The binder covered a helical face of the CRISPR system Cms protein Csm2 from Pectinatus, where a strip of aromatic and aliphatic side chains ran between charged edges.

Target sequence: MAQSILDEAKQFFDKAMEMRKDRPIPALNTSKLRNFLNEVVTISNRVESLKAKRIQDNDDSNDLPQDLQNLVDFLDVKLMYQVGREENKWPRPLKKFYEAGNMAERINSAKQGIREYKRFADLMEAVVALHKYHGGSDK

Starting minibinder, 64 residues: SKRERIREILEKLARRLRRSVGFGYLDEDDRDLLYELKSLADSLADENDDIVDNARFVVRFFLS

Backbone model:
Amino acid sequence: MAQSILDEAKQFFDKAMEMRKDRPIPALNTSKLRNFLNEVVTISNRVESLKAKRIQDNDDSNDLPQDLQNLVDFLDVKLMYQVGREENKWPRPLKKFYEAGNMAERINSAKQGIREYKRFADLMEAVVALHKYHGGSDK
Amino acid sequence: SKRERIREILEKLARRLRRSVGFGYLDEDDRDLLYELKSLADSLADENDDIVDNARFVVRFFLS
């Protein structure tokens, strides 16, 4: 069954976004989530440049070159590192985002091609939008 | 060349860091590689080069 980006983002949010107990807003810090999205977008710009050049060259290949695949892999490495540096006391909203969001698998799928990466990037933008819609903050 | 060394360091870090970063730390060898990577990227300032940009991207993750 085909699923829209927005529907998938809502499911991700429900499963993986820790909510504060004292207020119905996300516990995950806006700066941390936005910093991750900025890195996703940085790679997206490289992927879009690649796509544009291939279209100009009449090449419809979906492949990501190894250098771009390596950058996508570093998104996973960065998230793992940041989870490990998160305060080791409950709640751990970044750990939940990473583990319940199945981010390792999602990032591994995203490096498989241009279309796969674009869908991942769109998903992350939708998740950030939902985070803001529900009152996410830096506090 | 500097670019060849950058690519070599990036490949080493990709393999090495997956083993350890879940503990939230970088061992001494990984830190040395990251500082060398930073030094190489800085020495190629003003280069509009994908591999230099990749190096800066990775350094920003772990040293900023």

All structures, and the effect of every mutation on binding, were computed rather than measured.

The binder's first and third helices lay over target Leu71, Phe74, Val77 and Tyr81, and a loop also reached Tyr81. Around this strip, the binder formed salt bridges with target Glu39, Arg46, Asp67, Asp73 and Asp76. Each mutant was made from, and compared with, the best binder so far, termed the template.

## Mutant 1: Val21Leu and Asn54Tyr

With Val21Leu and Asn54Tyr, the binder was predicted to underperform the template. Binder Val21 had rested against target Met80 and Tyr81, while binder Asn54 had hydrogen-bonded to target Arg46 and touched Leu71. The mutant could not be placed reliably on the target, and either larger side chain may have crowded the interface.

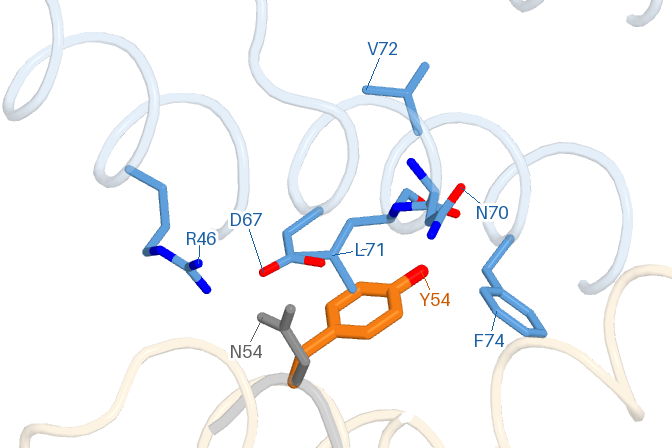
Asn54Tyr laid onto the template's pose near target Arg46 and Leu71, with the old side chain gray, the new one orange and target residues blue. Here and below, any dashes link polar atoms that lie close in one sampled model; the text follows the consensus of the predictions, so the two can differ.

## Mutant 2: Arg18Lys

Introduced into the first helix, Arg18Lys was a predicted improvement for binding. Arginine had formed salt bridges with target Asp73 and Asp76. Lysine kept the former and packed against target Asp73 and Val77, which may have outweighed its proximity to the target's positively charged Lys111. Binder Phe61 also shifted from target Glu39 and Phe74 toward Tyr81 and Gln82. This mutant became the template.

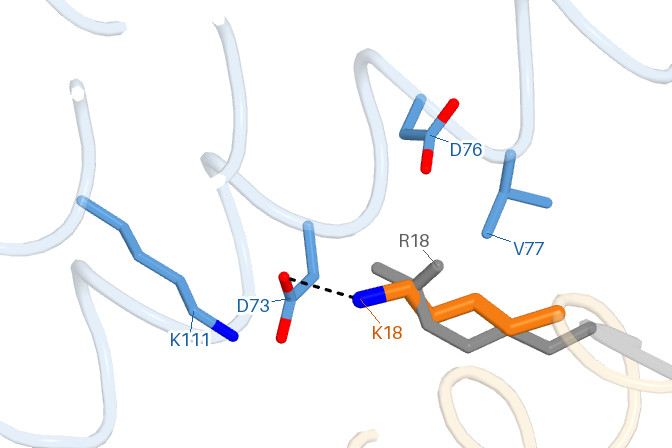
Arg18Lys with target Asp73, Asp76, Val77 and Lys111.

## Mutant 3: Tyr25Lys

Tyr25Lys was computed to be neutral for binding and was not retained. Both side chains only grazed target Tyr81 from the loop, suggesting that the aromatic ring at this position contributed little.

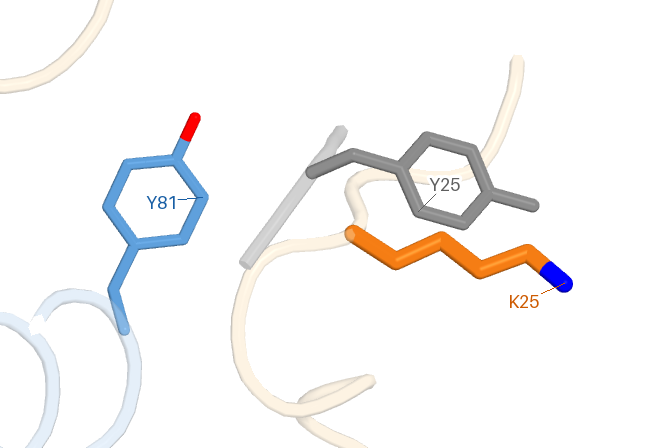
Tyr25Lys beside target Tyr81.

## Mutant 4: Ser20Leu

When Ser20Leu was assessed, predicted binding fell below that of the template. The serine, in the first helix, had made no consistent contact with the target, and the mutant's placement was uncertain, so the contacts did not explain the decline.

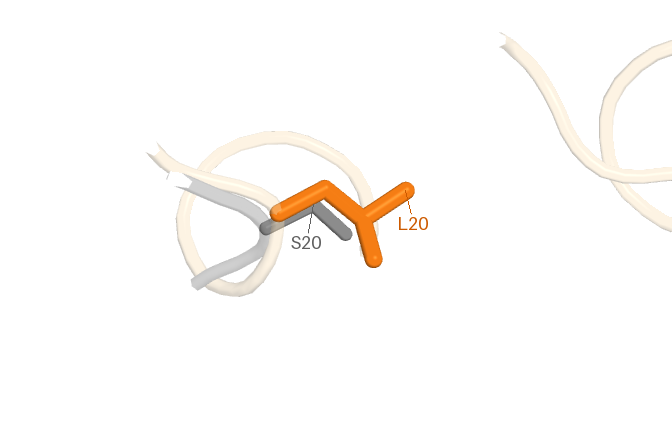
Ser20Leu, with no target residue near enough to be drawn.

## Mutant 5: Leu17Ile

In the first helix, Leu17Ile was a setback for modelled binding. Both isomers packed against target Val77. Elsewhere, new salt bridges formed, but binder Phe57 and Phe61 lost contact with target Lys78 and Gln82, respectively. Isoleucine branches closer to the backbone and may have altered how the helices settled.

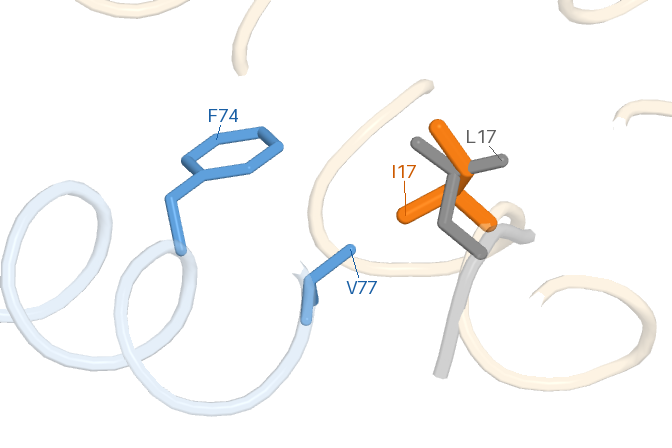
Leu17Ile with target Phe74 and Val77.

## Mutant 6: Leu13Gln

Leu13Gln was predicted to be strongly unfavorable for binding. The leucine had extended from the first helix onto target Phe74, and no dependable arrangement emerged with glutamine. A polar amide was probably a poor substitute for hydrocarbon against this ring.

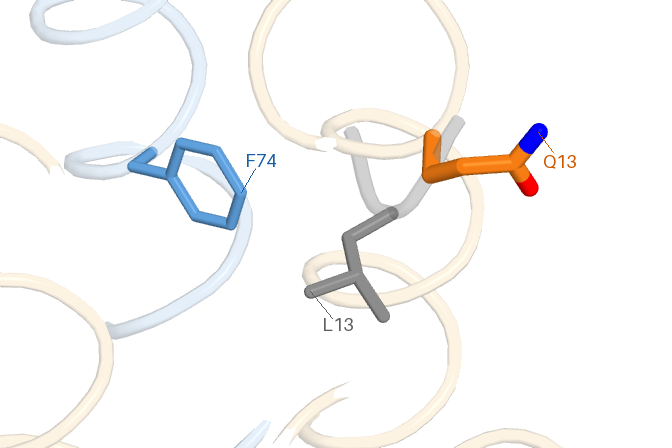
Leu13Gln superimposed on the template's pose beside target Phe74.

## Mutant 7: Leu26Asp

Carrying Leu26Asp, the binder was expected to perform far below the template. This loop leucine had leaned on target Tyr81, whereas the mutant could not be positioned with confidence. Aspartate likely removed hydrophobic packing while adding a charge that was costly to shield from water.

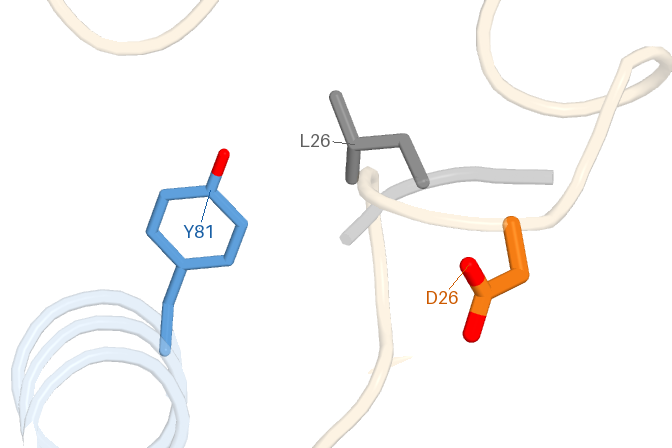
Leu26Asp laid onto the template's pose beside target Tyr81.

## Mutant 8: Asn54Tyr

Introduced alone, Asn54Tyr was a large setback for predicted binding. It removed the third-helix amide that had hydrogen-bonded to target Arg46 beside Leu71, and the resulting complex was poorly defined. The ring was plausibly too bulky here. This mutation could have accounted for the first mutant's decline, leaving the effect of Val21Leu unresolved.

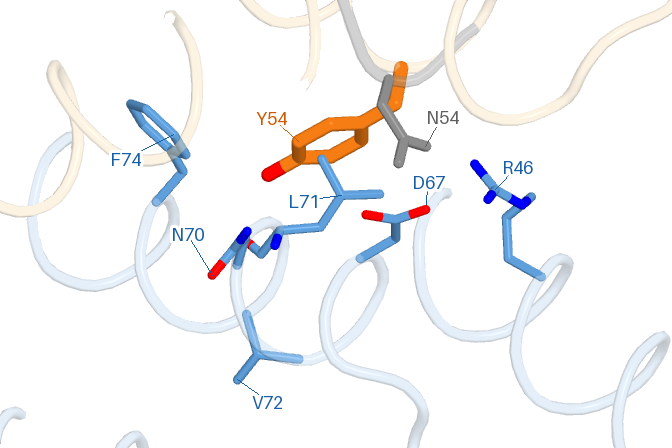
Asn54Tyr overlaid on the template's pose among target Arg46, Asp67, Leu71 and Phe74.

## Mutant 9: Ala14Leu

Ala14Leu was strongly favorable for computed binding. From the first helix, alanine had reached only target Phe74, whereas leucine also contacted Asn70 and Asp73. Binder Leu10 and Phe61 joined the packing on target Phe74 as well. The longer side chain appeared to fill spare room and bury the ring more fully. This mutant became the template.

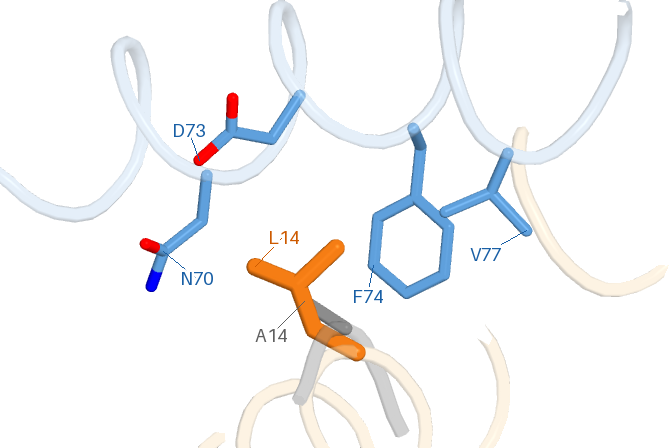
Ala14Leu with target Asn70, Asp73, Phe74 and Val77.

## Mutant 10: Phe57Lys

With Phe57Lys, the binder was predicted to perform like the template. The third-helix phenylalanine had covered target Glu39, Thr42, Ile43 and Leu71; lysine retained only Thr42 and approached the like charge of target Arg46. A new salt bridge from binder Asp53 to target Arg46 and a hydrogen bond from binder Glu11 to target Asn70 may have compensated. The template kept phenylalanine.

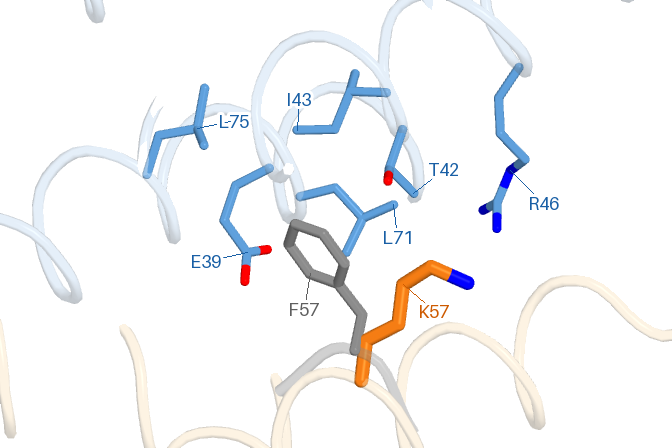
Phe57Lys with target Glu39, Thr42, Ile43, Arg46 and Leu71.

## Mutant 11: Leu14Gln and Phe23Lys

Introduced together into the first helix, Leu14Gln and Phe23Lys were a major setback for modelled binding. Glutamine still touched target Phe74 and hydrogen-bonded to Asp73, but lacked leucine's broader packing. Binder position 23 merely brushed target Gly84 in either form. The loss of leucine seemed the likelier cause, although neither mutation was tested alone.

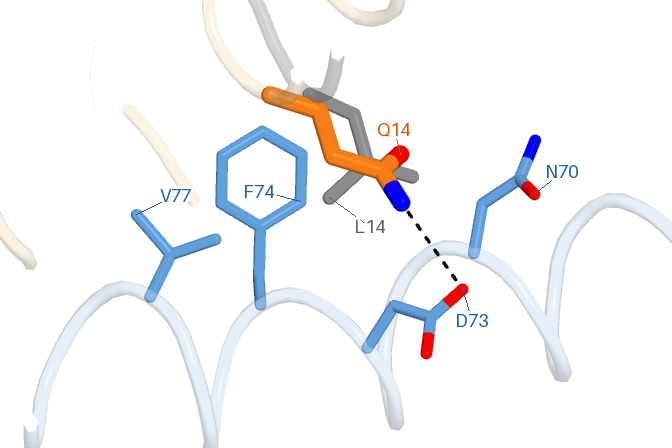
Leu14Gln with target Asn70, Asp73, Phe74 and Val77.

## Mutant 12: Leu10Val and Glu11Ile

Leu10Val with Glu11Ile was highly unfavorable for predicted binding. Valine still reached target Phe74, and isoleucine, which only skimmed target Asn70, removed a negative charge near target Asp67. These local changes did not explain so large a decline. The first helix may have shifted, since binder Arg7 and Leu13 no longer packed against target Asp67 and Phe74, respectively.

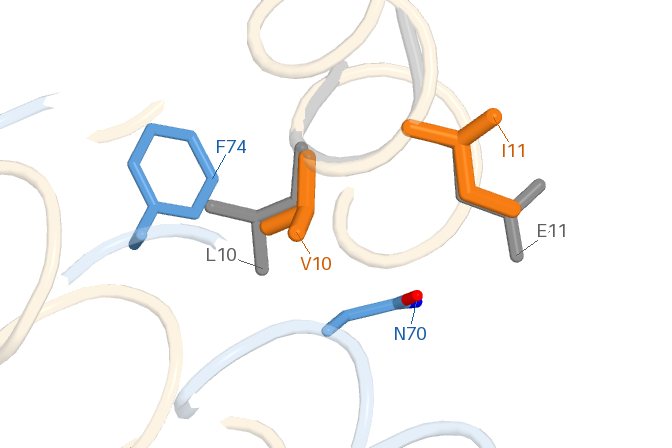
Leu10Val and Glu11Ile with target Asn70 and Phe74.

## Mutant 13: Leu10Glu and Asp53Gln

When Leu10Glu and Asp53Gln were assessed, computed binding fell far short of the template's. Glutamate largely gave up leucine's contact with target Phe74, while position 53, in the binder's third helix, remained at the fringe of target Arg46. A carboxylate beside the hydrophobic strip was a plausible cause, but the two effects were not separated.

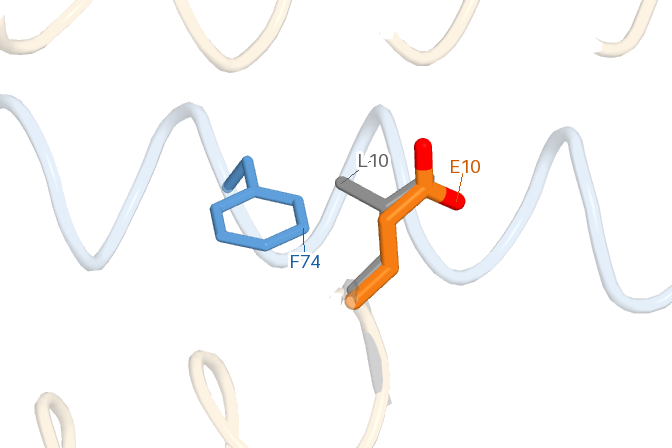
Leu10Glu beside target Phe74.

## Mutant 14: Arg7Ala

Placed early in the first helix, Arg7Ala was a predicted setback for binding. Arginine had lain against target Asp67 and formed a salt bridge with it, whereas alanine made no lasting contact. Binder Asp50 now sat near that same carboxylate, suggesting that attraction had given way to repulsion.

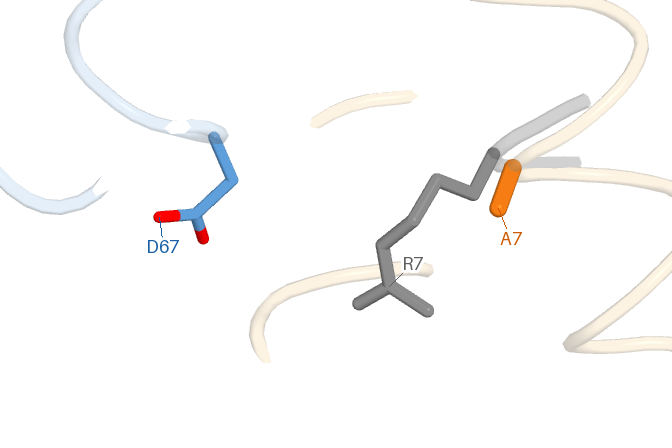
Arg7Ala beside target Asp67.

## Mutant 15: Asn54Trp

Asn54Trp was computed to be very unfavorable for binding. Tryptophan spread over target Asp67, Leu68 and Leu71 but forfeited the hydrogen bond to Arg46, and binder Leu10 and Leu13 came away from target Phe74. As with tyrosine, a large ring here probably prevented close seating of the binder.

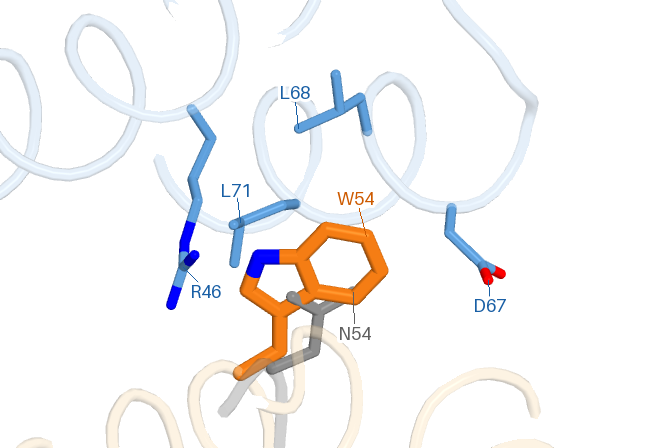
Asn54Trp with target Arg46, Asp67, Leu68 and Leu71.

## Mutant 16: Val21Ala and Phe61Leu

With Val21Ala and Phe61Leu, the binder was predicted to outperform the template. In the first helix, alanine kept valine's contacts with target Val77 and Tyr81 but not Met80. In the third, leucine preserved packing against target Glu39, Phe74 and Lys78 and added a backbone hydrogen bond to Lys78, which binder Phe62 now also touched. Smaller side chains may have allowed a closer fit, though neither mutation could be credited individually. Both entered the template.

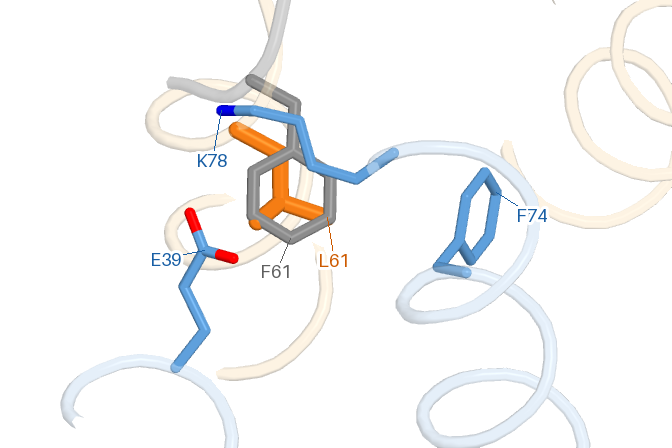
Phe61Leu with target Glu39, Phe74 and Lys78.

## Mutant 17: Tyr25Lys and Asn54Ser

Introduced into this binder, Tyr25Lys and Asn54Ser were a neutral change for modelled binding and were not retained. The loop position again scarcely met target Tyr81. Serine reproduced asparagine's hydrogen bond to target Arg46 and its contact with Leu71, consistent with a site suited to small polar residues. Binder Asp50 exchanged its packing and salt bridge with target Arg46 for a backbone hydrogen bond.

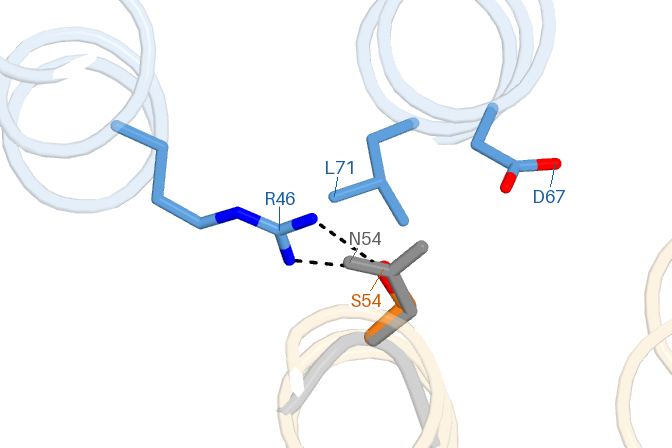
Asn54Ser with target Arg46, Asp67 and Leu71.

## Mutant 18: Leu13Ile

Leu13Ile was neutral for predicted binding, and the template stayed unchanged. Isoleucine met target Phe74 as leucine had, suggesting that branching mattered less here than at binder position 17.

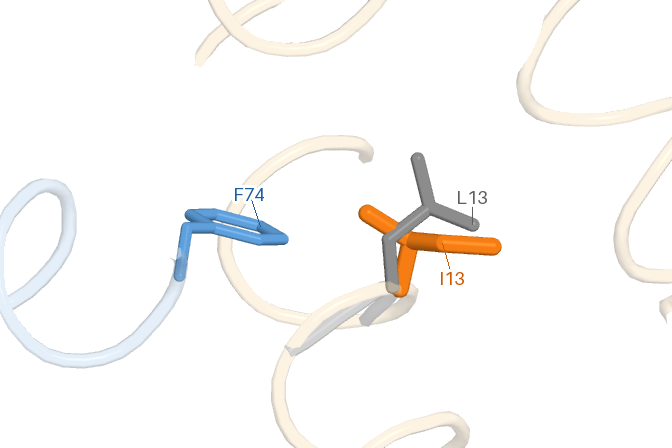
Leu13Ile beside target Phe74.

## Mutant 19: Leu13Met

Carrying Leu13Met, the binder was expected to perform like the template, which retained leucine. Methionine also maintained the contact with target Phe74. Taken with the isoleucine and glutamine mutants, this implied a need for hydrophobicity more than for a particular shape.

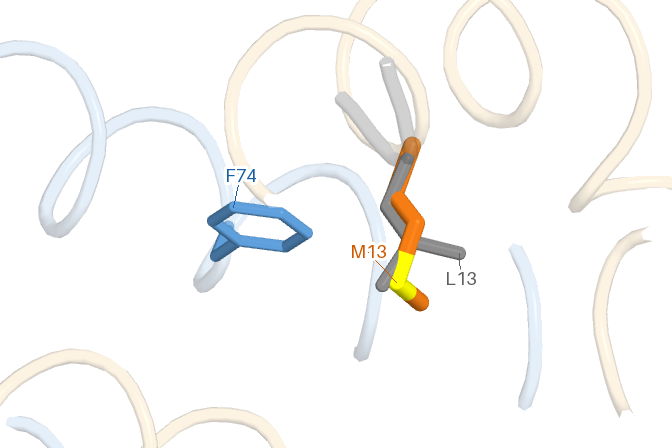
Leu13Met beside target Phe74.

## The resulting binder and the preferences of Csm2

The best design was mutant 16, which carried Ala14Leu, Arg18Lys, Val21Ala and Phe61Leu. Its interface was modelled with confidence, and it was predicted to bind far better than the starting design.

Final sequence: SKRERIREILEKLLRRLKRSAGFGYLDEDDRDLLYELKSLADSLADENDDIVDNARFVVRLFLS

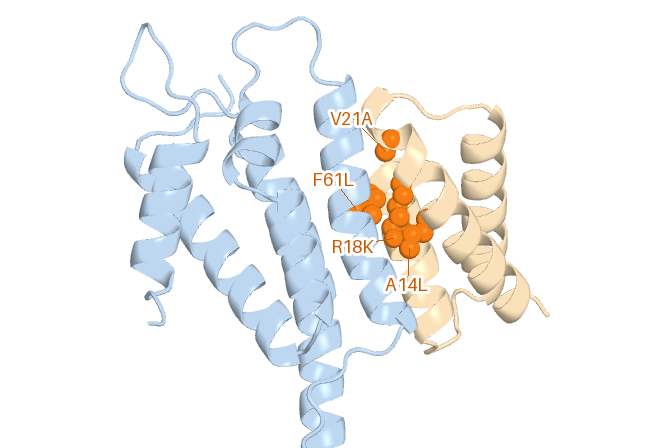
The whole final complex, with the target pale blue, the binder pale orange and the side chains that differ from the start as orange spheres.

The predictions favored hydrophobic coverage of target Phe74, above all by leucine at binder position 14, supported by leucine, isoleucine or methionine at 13 and by binder Val58 and Phe62. They preferred leucine at binder positions 17 and 26, against target Val77 and Tyr81 respectively, and the smaller binder pair Ala21 and Leu61. At the edges, they favored binder Arg7 opposite target Asp67, binder Lys18 opposite target Asp73, and a small hydrogen-bonding residue at binder position 54 facing target Arg46. Binder positions 25 and 57 tolerated lysine.

The changes to avoid in the binder, according to the predictions, were large aromatic rings at 54, glutamine at 13, aspartate at 26, isoleucine at 17, leucine at 20 and loss of the arginine at 7. Double mutants also argued, less directly, against shortening Leu10 or placing polar side chains at binder positions 10 and 14, beside target Phe74.